Researcher: What surface of the target does this binder cover?

Modeller: It covers a largely hydrophobic patch of beta strands edged with lysines, plus a neighbouring loop and a helix near the N-terminus. The target is an elongation factor Tu-type domain-containing protein. All structures and binding effects here are computed, not measured.

Researcher: The target sequence is: MGLFDVFKKREKEVQIFSRKSVGKFKVEKTFKIFGKEVLVGEVIEGVIYPGYKIKGERAALIREIQRDRQEVDFALEYDKVALVLDGKLNPKVGEILEVYQS

The starting minibinder, 89 residues long, is: NHNLSPGEKKLRKKIKKILKKIEKILEAPIAIVNGYIDILETIIDFLEKTGSASKETIKTLEDILEVFMYISSLLEIAIINVVMKIISL

A model of the two together, with the target as the first chain:
């Protein structure tokens, strides 16, 4: 299985089941690393955990949260973090994305 | 904010400024590699849609594309590490 195959596996749709957002994230920069979209920005509302979902026009799963280049168990309001995603959002810089528990 | 001395605050600002310059320098190589990826993807798509090349030729081009995608990802890792350090200061 090559890297090209890894990139192709990212077409699976992520669904959101929760009615209410539990947090908001402001996007400062985006990156694509080994087929995964990574969002760098700030938690502007609520608390975000790995396994939560983040929504623009589409939804993506938050696989991992990093702060200060270390994996962390959660991100608090005003934390500046990187969100490693499973799924594609392609958000715009400055966009505020809503985060859902499920 | 911590209770940093004026000298420590000045050093943090200088380091942040240098890291922002490094971030800017890394943008050019990333754009070049991504440009080659775009070209290869376009060529492969054209050859597949027109049936103009053998499966072996297309596989060879896809293998080359994979190398460029790997290089692009390594460059993205470098720049995200720089960006995350800037944020921590």
């Amino acid at each position: 299985m090559g890297l090209f195959d890894v990139f192709k596996k990212r077409e699976k749709e992520v669904q959101i089941f929760s009615r209410k957002s539990v947090g908001k994230f402001k996007v400062e920069k985006t990156f694509k690393i080994f087929g995964k979209e990574v969002l760098v920005g700030e938690v502007i509302e609520g608390v975000i955990y790995p396994g939560y979902k983040i929504k623009g026009e589409r939804a993506a799963l938050i696989r991992e949260i990093q702060r200060d280049r270390q994996e962390v168990d959660f991100a608090l309001e005003y934390d500046k973090v990187a969100l490693v995603l499973d799924g594609k959002l392609n958000p715009k810089v400055g966009e505020i994305l809503e985060v859902y528990q499920s | 904010n911590h209770n940093l001395s004026p000298g420590e605050k000045k050093l943090r600002k200088k380091i942040k400024k240098i890291l922002k310059k490094i971030e800017k320098i890394l943008e050019a190589p990333i754009a070049i590699v991504n440009g080659y990826i775009d070209i290869l993807e376009t060529i492969i798509d054209f050859l597949e849609k027109t049936g103009s090349a053998s499966k072996e030729t297309i596989k060879t081009l896809e293998d080359i594309l994979e190398v460029f995608m790997y290089i692009s990802s390594l460059l993205e890792i470098a720049i995200i590490n720089v960006v995350m350090k800037i944020i921590s200061l």

How do they meet?

Modeller: Mainly through the binder's second helix, where each mutation lies unless I say otherwise. Each mutant is compared with the parent sequence, meaning the best design so far.

Researcher: Binder Ile77 rests against target Ile33 and Phe34. Is I77L enhancing, neutral or detrimental for affinity?

Modeller: Strongly enhancing, in the prediction. Leucine touches the same residues, so the contacts alone don't explain it. It may fit better, and it generally favors a helix more than beta-branched isoleucine does. I77L enters the parent sequence.

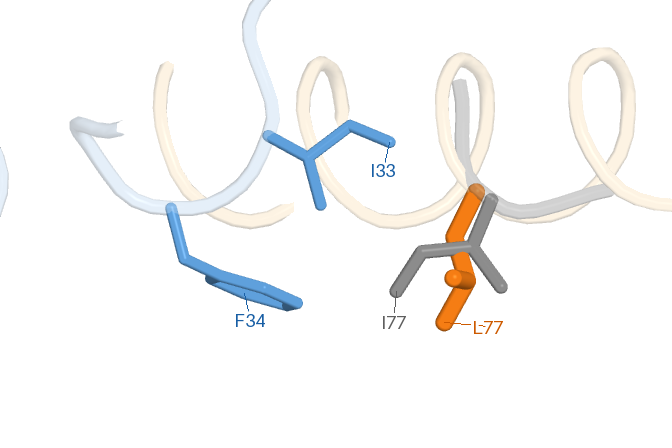
I77L beside target Ile33 and Phe34, with the old side chain gray, the new one orange and target residues blue. Here and below, any dashes link polar atoms that lie close in one sampled model; a bond that most other predictions lack is treated as absent in the text.

Researcher: Binder Ile80 sits on target strand residues Phe31, Ile33, Val38 and Val40. Gain, loss or no change from I80F?

Modeller: A predicted gain. Phenylalanine keeps those partners and reaches target Ala82, although binder Glu76 loses target Ile33 and binder Met84 loses target Val81. The larger ring probably covers this hydrophobic patch more fully. I80F is carried forward.

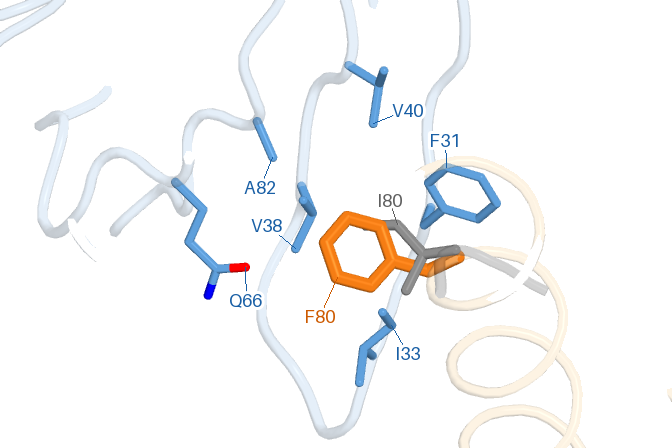
I80F among target Phe31, Ile33, Val38, Val40, Gln66 and Ala82.

Researcher: Binder Glu76 lies against target Lys32. Does E76Q sacrifice binding strength?

Modeller: No, predicted strength is preserved. Glutamine keeps the contact and hydrogen-bonds to that lysine's backbone, suggesting that a negative charge is unnecessary here. The parent sequence stays.

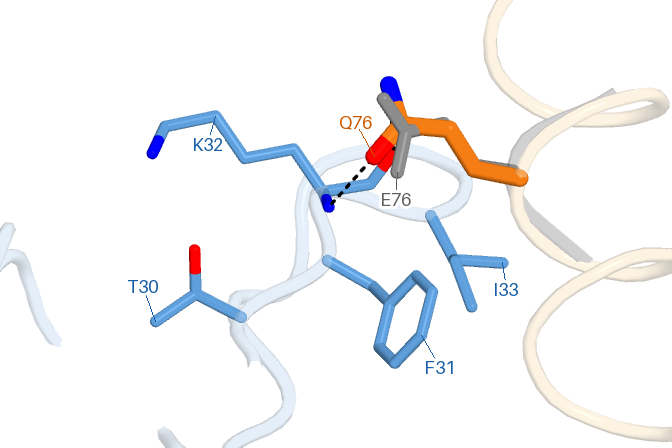
E76Q with target Thr30, Phe31, Lys32 and Ile33.

Researcher: Binder Glu66 touches target Leu3 and Phe4 and hydrogen-bonds to their backbone. Does E66G cost us anything?

Modeller: No cost; modelled binding holds. Glycine only grazes the target helix, while binder Met69 gains contact with target Phe4, which may compensate. The parent sequence is unchanged.

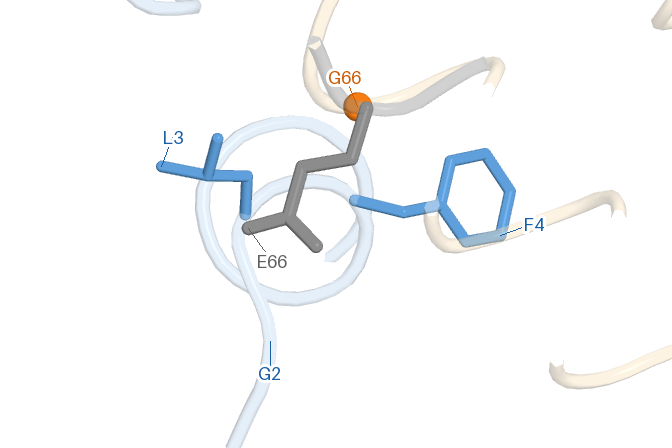
E66G near target Gly2, Leu3 and Phe4.

Researcher: Binder Tyr70 contacts target Leu3 and Phe34. Is Y70N likely to strengthen binding?

Modeller: No, it is predicted to be neutral. Asparagine retains only Phe34, and binder Glu66 loses its hydrogen bond and packing with target Phe4. Those contacts appear dispensable, but without a gain, Tyr70 stays.

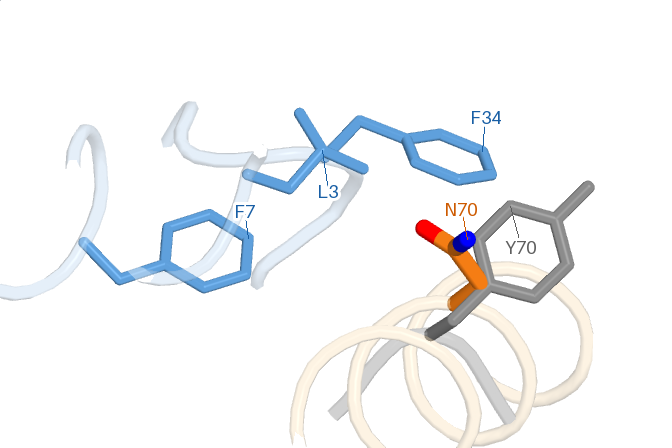
Y70N with target Leu3, Phe7 and Phe34.

Researcher: E66G/E76Q/I79E replaces the binder glutamates at the target's helix and Lys32, along with binder Ile79, which leans on target Phe31. Does the binder become less sticky?

Modeller: No, it is predicted to become stickier. Gly66 and Gln76 behave as they do alone. Glu79 keeps Phe31 and forms a salt bridge with target Lys29, as does Glu27 from the binder's first helix. Binder Met69 and Tyr70 pick up target Phe4 and Phe7, respectively. Charge pairing and adjusted packing may both contribute, but I79E does not appear alone, so the credit belongs to the combination. All three join the parent sequence.

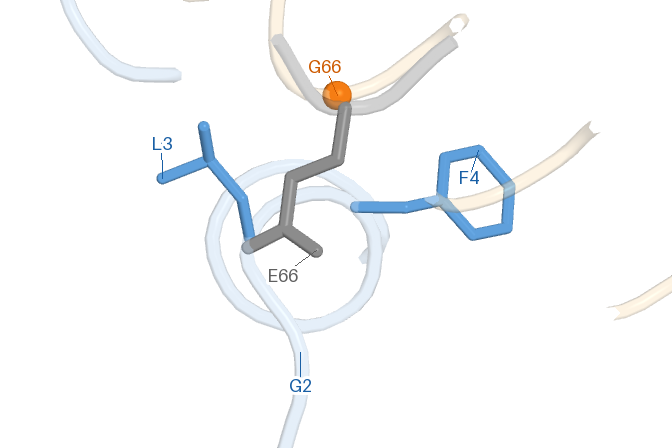
E66G, from the triple mutant, near target Gly2, Leu3 and Phe4.

Researcher: Binder Val67 only brushes target Leu3. How would you classify the effect of V67T on affinity?

Modeller: Neutral, as computed. Threonine is similarly remote from Leu3, so its added hydroxyl probably matters little. Val67 is retained.

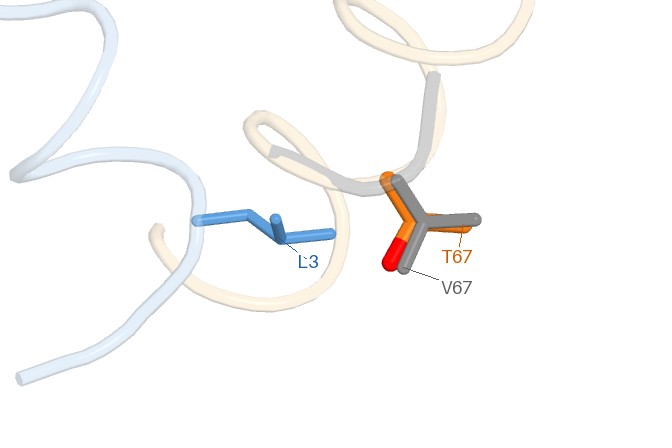
V67T beside target Leu3.

Researcher: Binder Gly66 skims the target helix, Gln76 bonds to target Lys32, and Glu79 engages target Lys29 and Phe31. Gain, loss or no change from G66E/Q76N/E79N?

Modeller: A large predicted loss. Glu66 finds no stable partner, Asn76 loses the backbone hydrogen bond, and Asn79 keeps Phe31 without the salt bridge. Binder Glu62, Leu65 and Met69 also let go of target Phe4. Asparagine's short reach and low helix preference may hurt, though these mutations cannot be judged separately. None is kept.

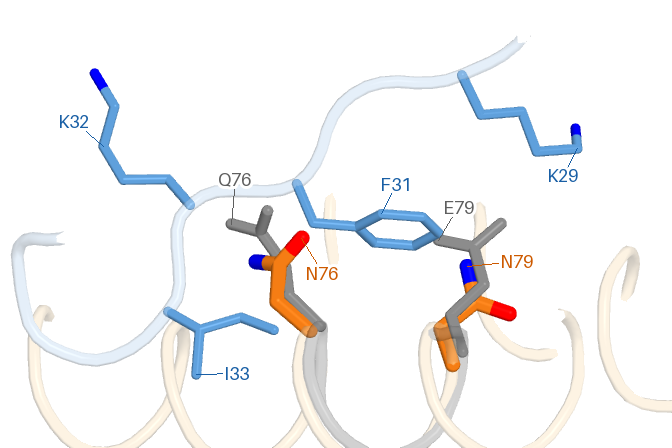
Q76N/E79N with target Lys29, Phe31, Lys32 and Ile33.

Researcher: Binder Met69 nestles against target Phe4 and Phe7. Does M69Y sacrifice strength?

Modeller: No, computed strength is about the same. Tyrosine meets the same rings, so either large side chain seems able to cover them. The parent sequence keeps methionine.

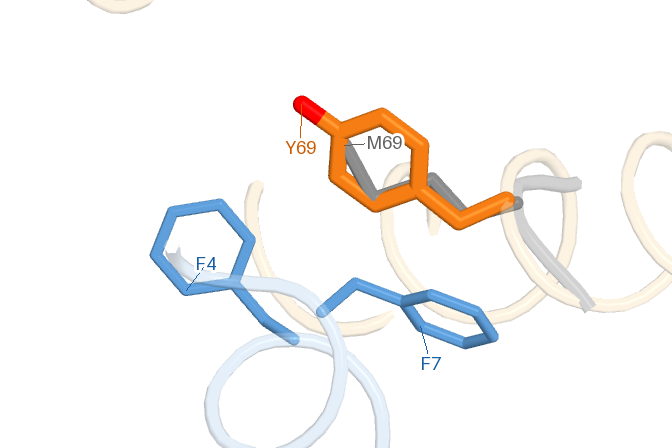
M69Y beside target Phe4 and Phe7.

Researcher: Glu23, in the binder's first helix, forms a salt bridge with target Lys29. Is there a binding cost to E23Q?

Modeller: None is predicted. Glutamine scarcely reaches Lys29, and binder Val83 loses contact with it too. Binder Glu27 and Glu79 still pair with that lysine, which may make this bridge redundant. Glu23 remains.

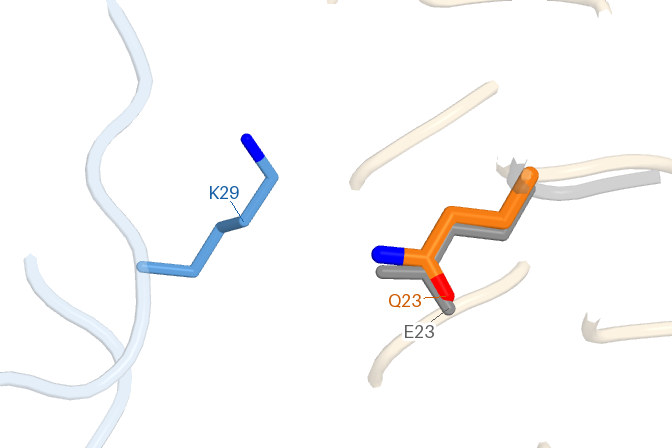
E23Q near target Lys29.

Researcher: Binder Glu62 touches target Phe4, Met69 covers target Phe4 and Phe7, and Gln76 bonds to target Lys32. Is E62V/M69I/Q76F likely to strengthen binding?

Modeller: No, it is expected to weaken it. Val62 meets target Leu3 and Phe4, and binder Glu41, Ile44 and Asp45 also reach Phe4. However, Ile69 makes no lasting contact, and binder Tyr70 loses target Phe7. Phe76 lies on target Phe31 and Lys32 without the hydrogen bond. The losses plausibly outweigh the new packing, though no single mutation can be blamed. The parent sequence stands.

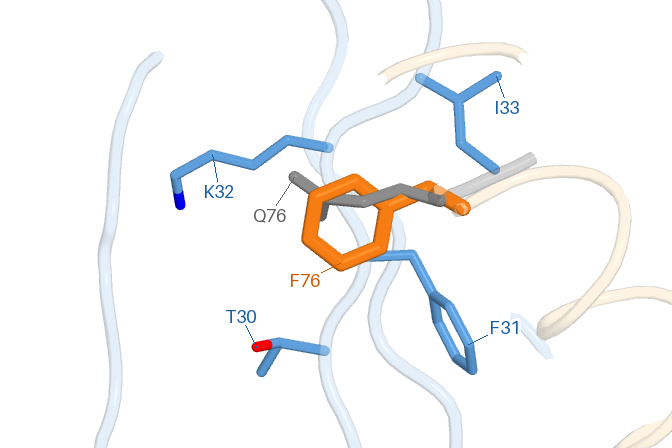
Q76F with target Thr30, Phe31, Lys32 and Ile33.

Researcher: Binder Ser73 sits against target Ile33 and Phe34, hydrogen-bonding to the latter's backbone. With S73Y, does the binder become less sticky?

Modeller: Yes, far less sticky in the prediction. Tyrosine touches both residues and target Phe7, but the hydrogen bond disappears, and binder Tyr70 and Leu74 lose Phe34. The bulky ring probably keeps the target loop from settling against the binder helix. Ser73 stays.

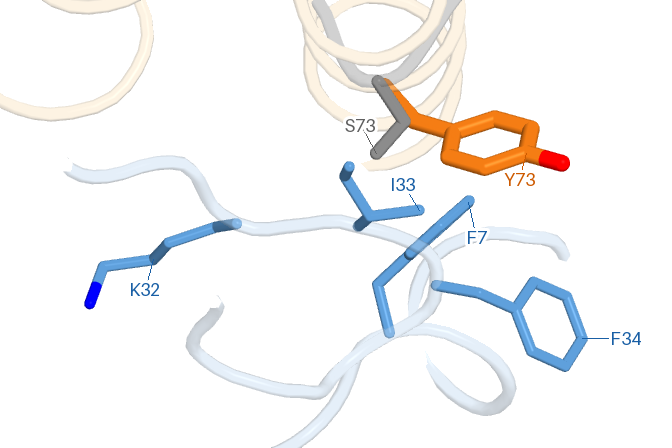
S73Y among target Phe7, Lys32, Ile33 and Phe34.

Researcher: Binder Glu79 pairs with target Lys29 and touches target Phe31. Is E79L enhancing, neutral or detrimental?

Modeller: Neutral for predicted affinity. Leucine keeps Phe31, while the bridges to Lys29 from binder positions 79 and 27 vanish. Hydrophobic contact may offset them, or they may contribute little. The parent sequence keeps Glu79.

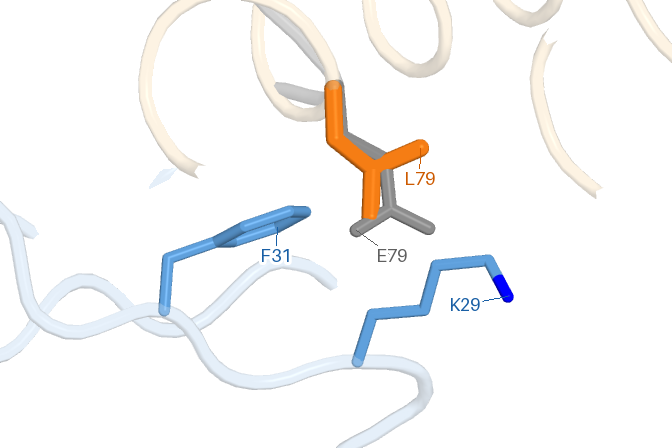
E79L beside target Lys29 and Phe31.

Researcher: Binder Glu62 lies alongside target Phe4. Gain, loss or no change from E62R?

Modeller: No real change is predicted. Arginine also touches Phe4, although binder Met69 loses that contact. The side chain's carbon stretch seems to serve with either charge. E62R is not adopted.

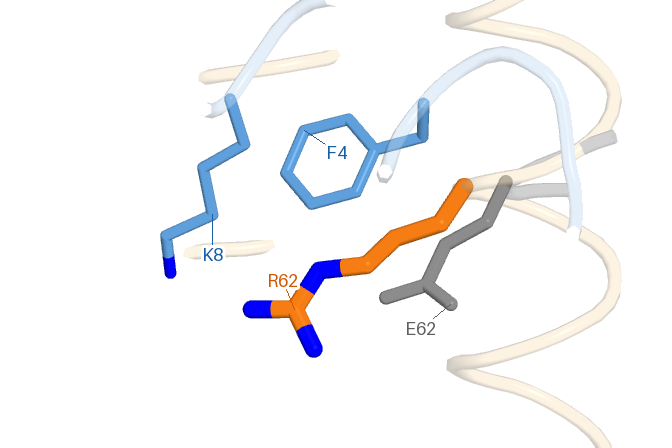
E62R near target Phe4 and Lys8.

Researcher: Binder Met84 reaches target Val40 and Ala82. Does M84V sacrifice binding strength?

Modeller: Yes, a great deal of predicted strength is lost. Valine has no persistent target contact, the binder shifts position, and binder Met69 loses target Phe4. Valine is probably too short to anchor this end of the helix on the strands. Met84 is retained.

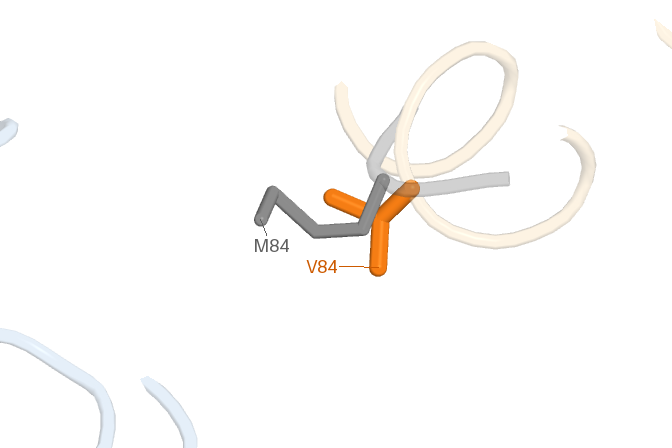
M84V, with the old binder laid onto the new pose and no target residue close enough to draw.

Researcher: Binder Val67 is just within reach of target Leu3. Does V67W cost us anything in binding?

Modeller: No, computed binding holds. Tryptophan makes fuller contact with Leu3, but extra packing at this edge seems to add little. The parent sequence is unchanged.

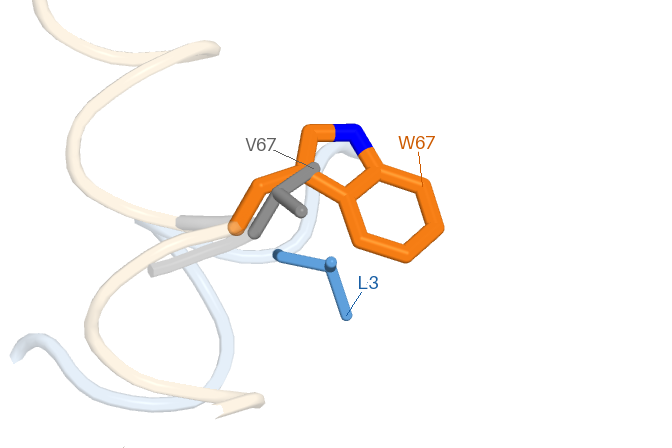
V67W beside target Leu3.

Researcher: Which design ranks best overall?

Modeller: The E66G/E76Q/I77L/I79E/I80F mutant, which is predicted to bind far better than the start and has a confidently modelled interface. Its sequence is: NHNLSPGEKKLRKKIKKILKKIEKILEAPIAIVNGYIDILETIIDFLEKTGSASKETIKTLEDILGVFMYISSLLQLAEFNVVMKIISL

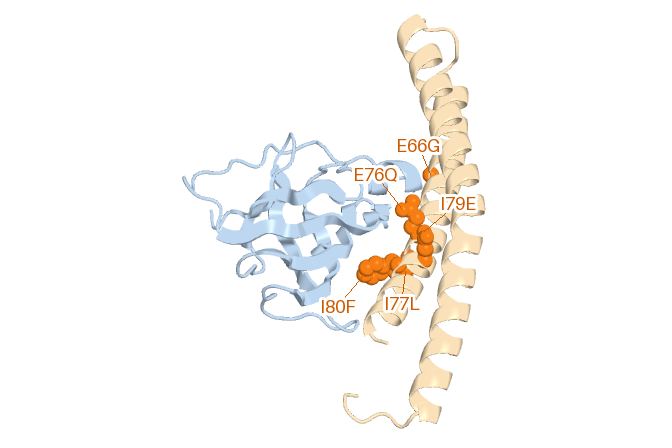
The whole final complex, with the target pale blue, the binder pale orange and side chains that differ from the start as orange spheres.

Researcher: What does this target want from a binder?

Modeller: The predictions favor a helix with well-fitted hydrophobic side chains facing the strands: binder Leu77 on target Ile33, Phe80 over the patch around target Phe31 and Val38, and a long Met84 reaching target Val40 and Ala82. They also favor small, hydrogen-bonding Ser73 beside the target's Phe34 loop.

Around that core, binder Gly66, Gln76 and Glu79 are favored together, though leucine serves about as well at 79. Binder positions 23, 62, 67, 69 and 70 tolerate the single mutations discussed, and no tested salt bridge to target Lys29 appears essential.

The predictions argue against a bulky ring at 73, short valine at 84, and the combinations G66E/Q76N/E79N and E62V/M69I/Q76F.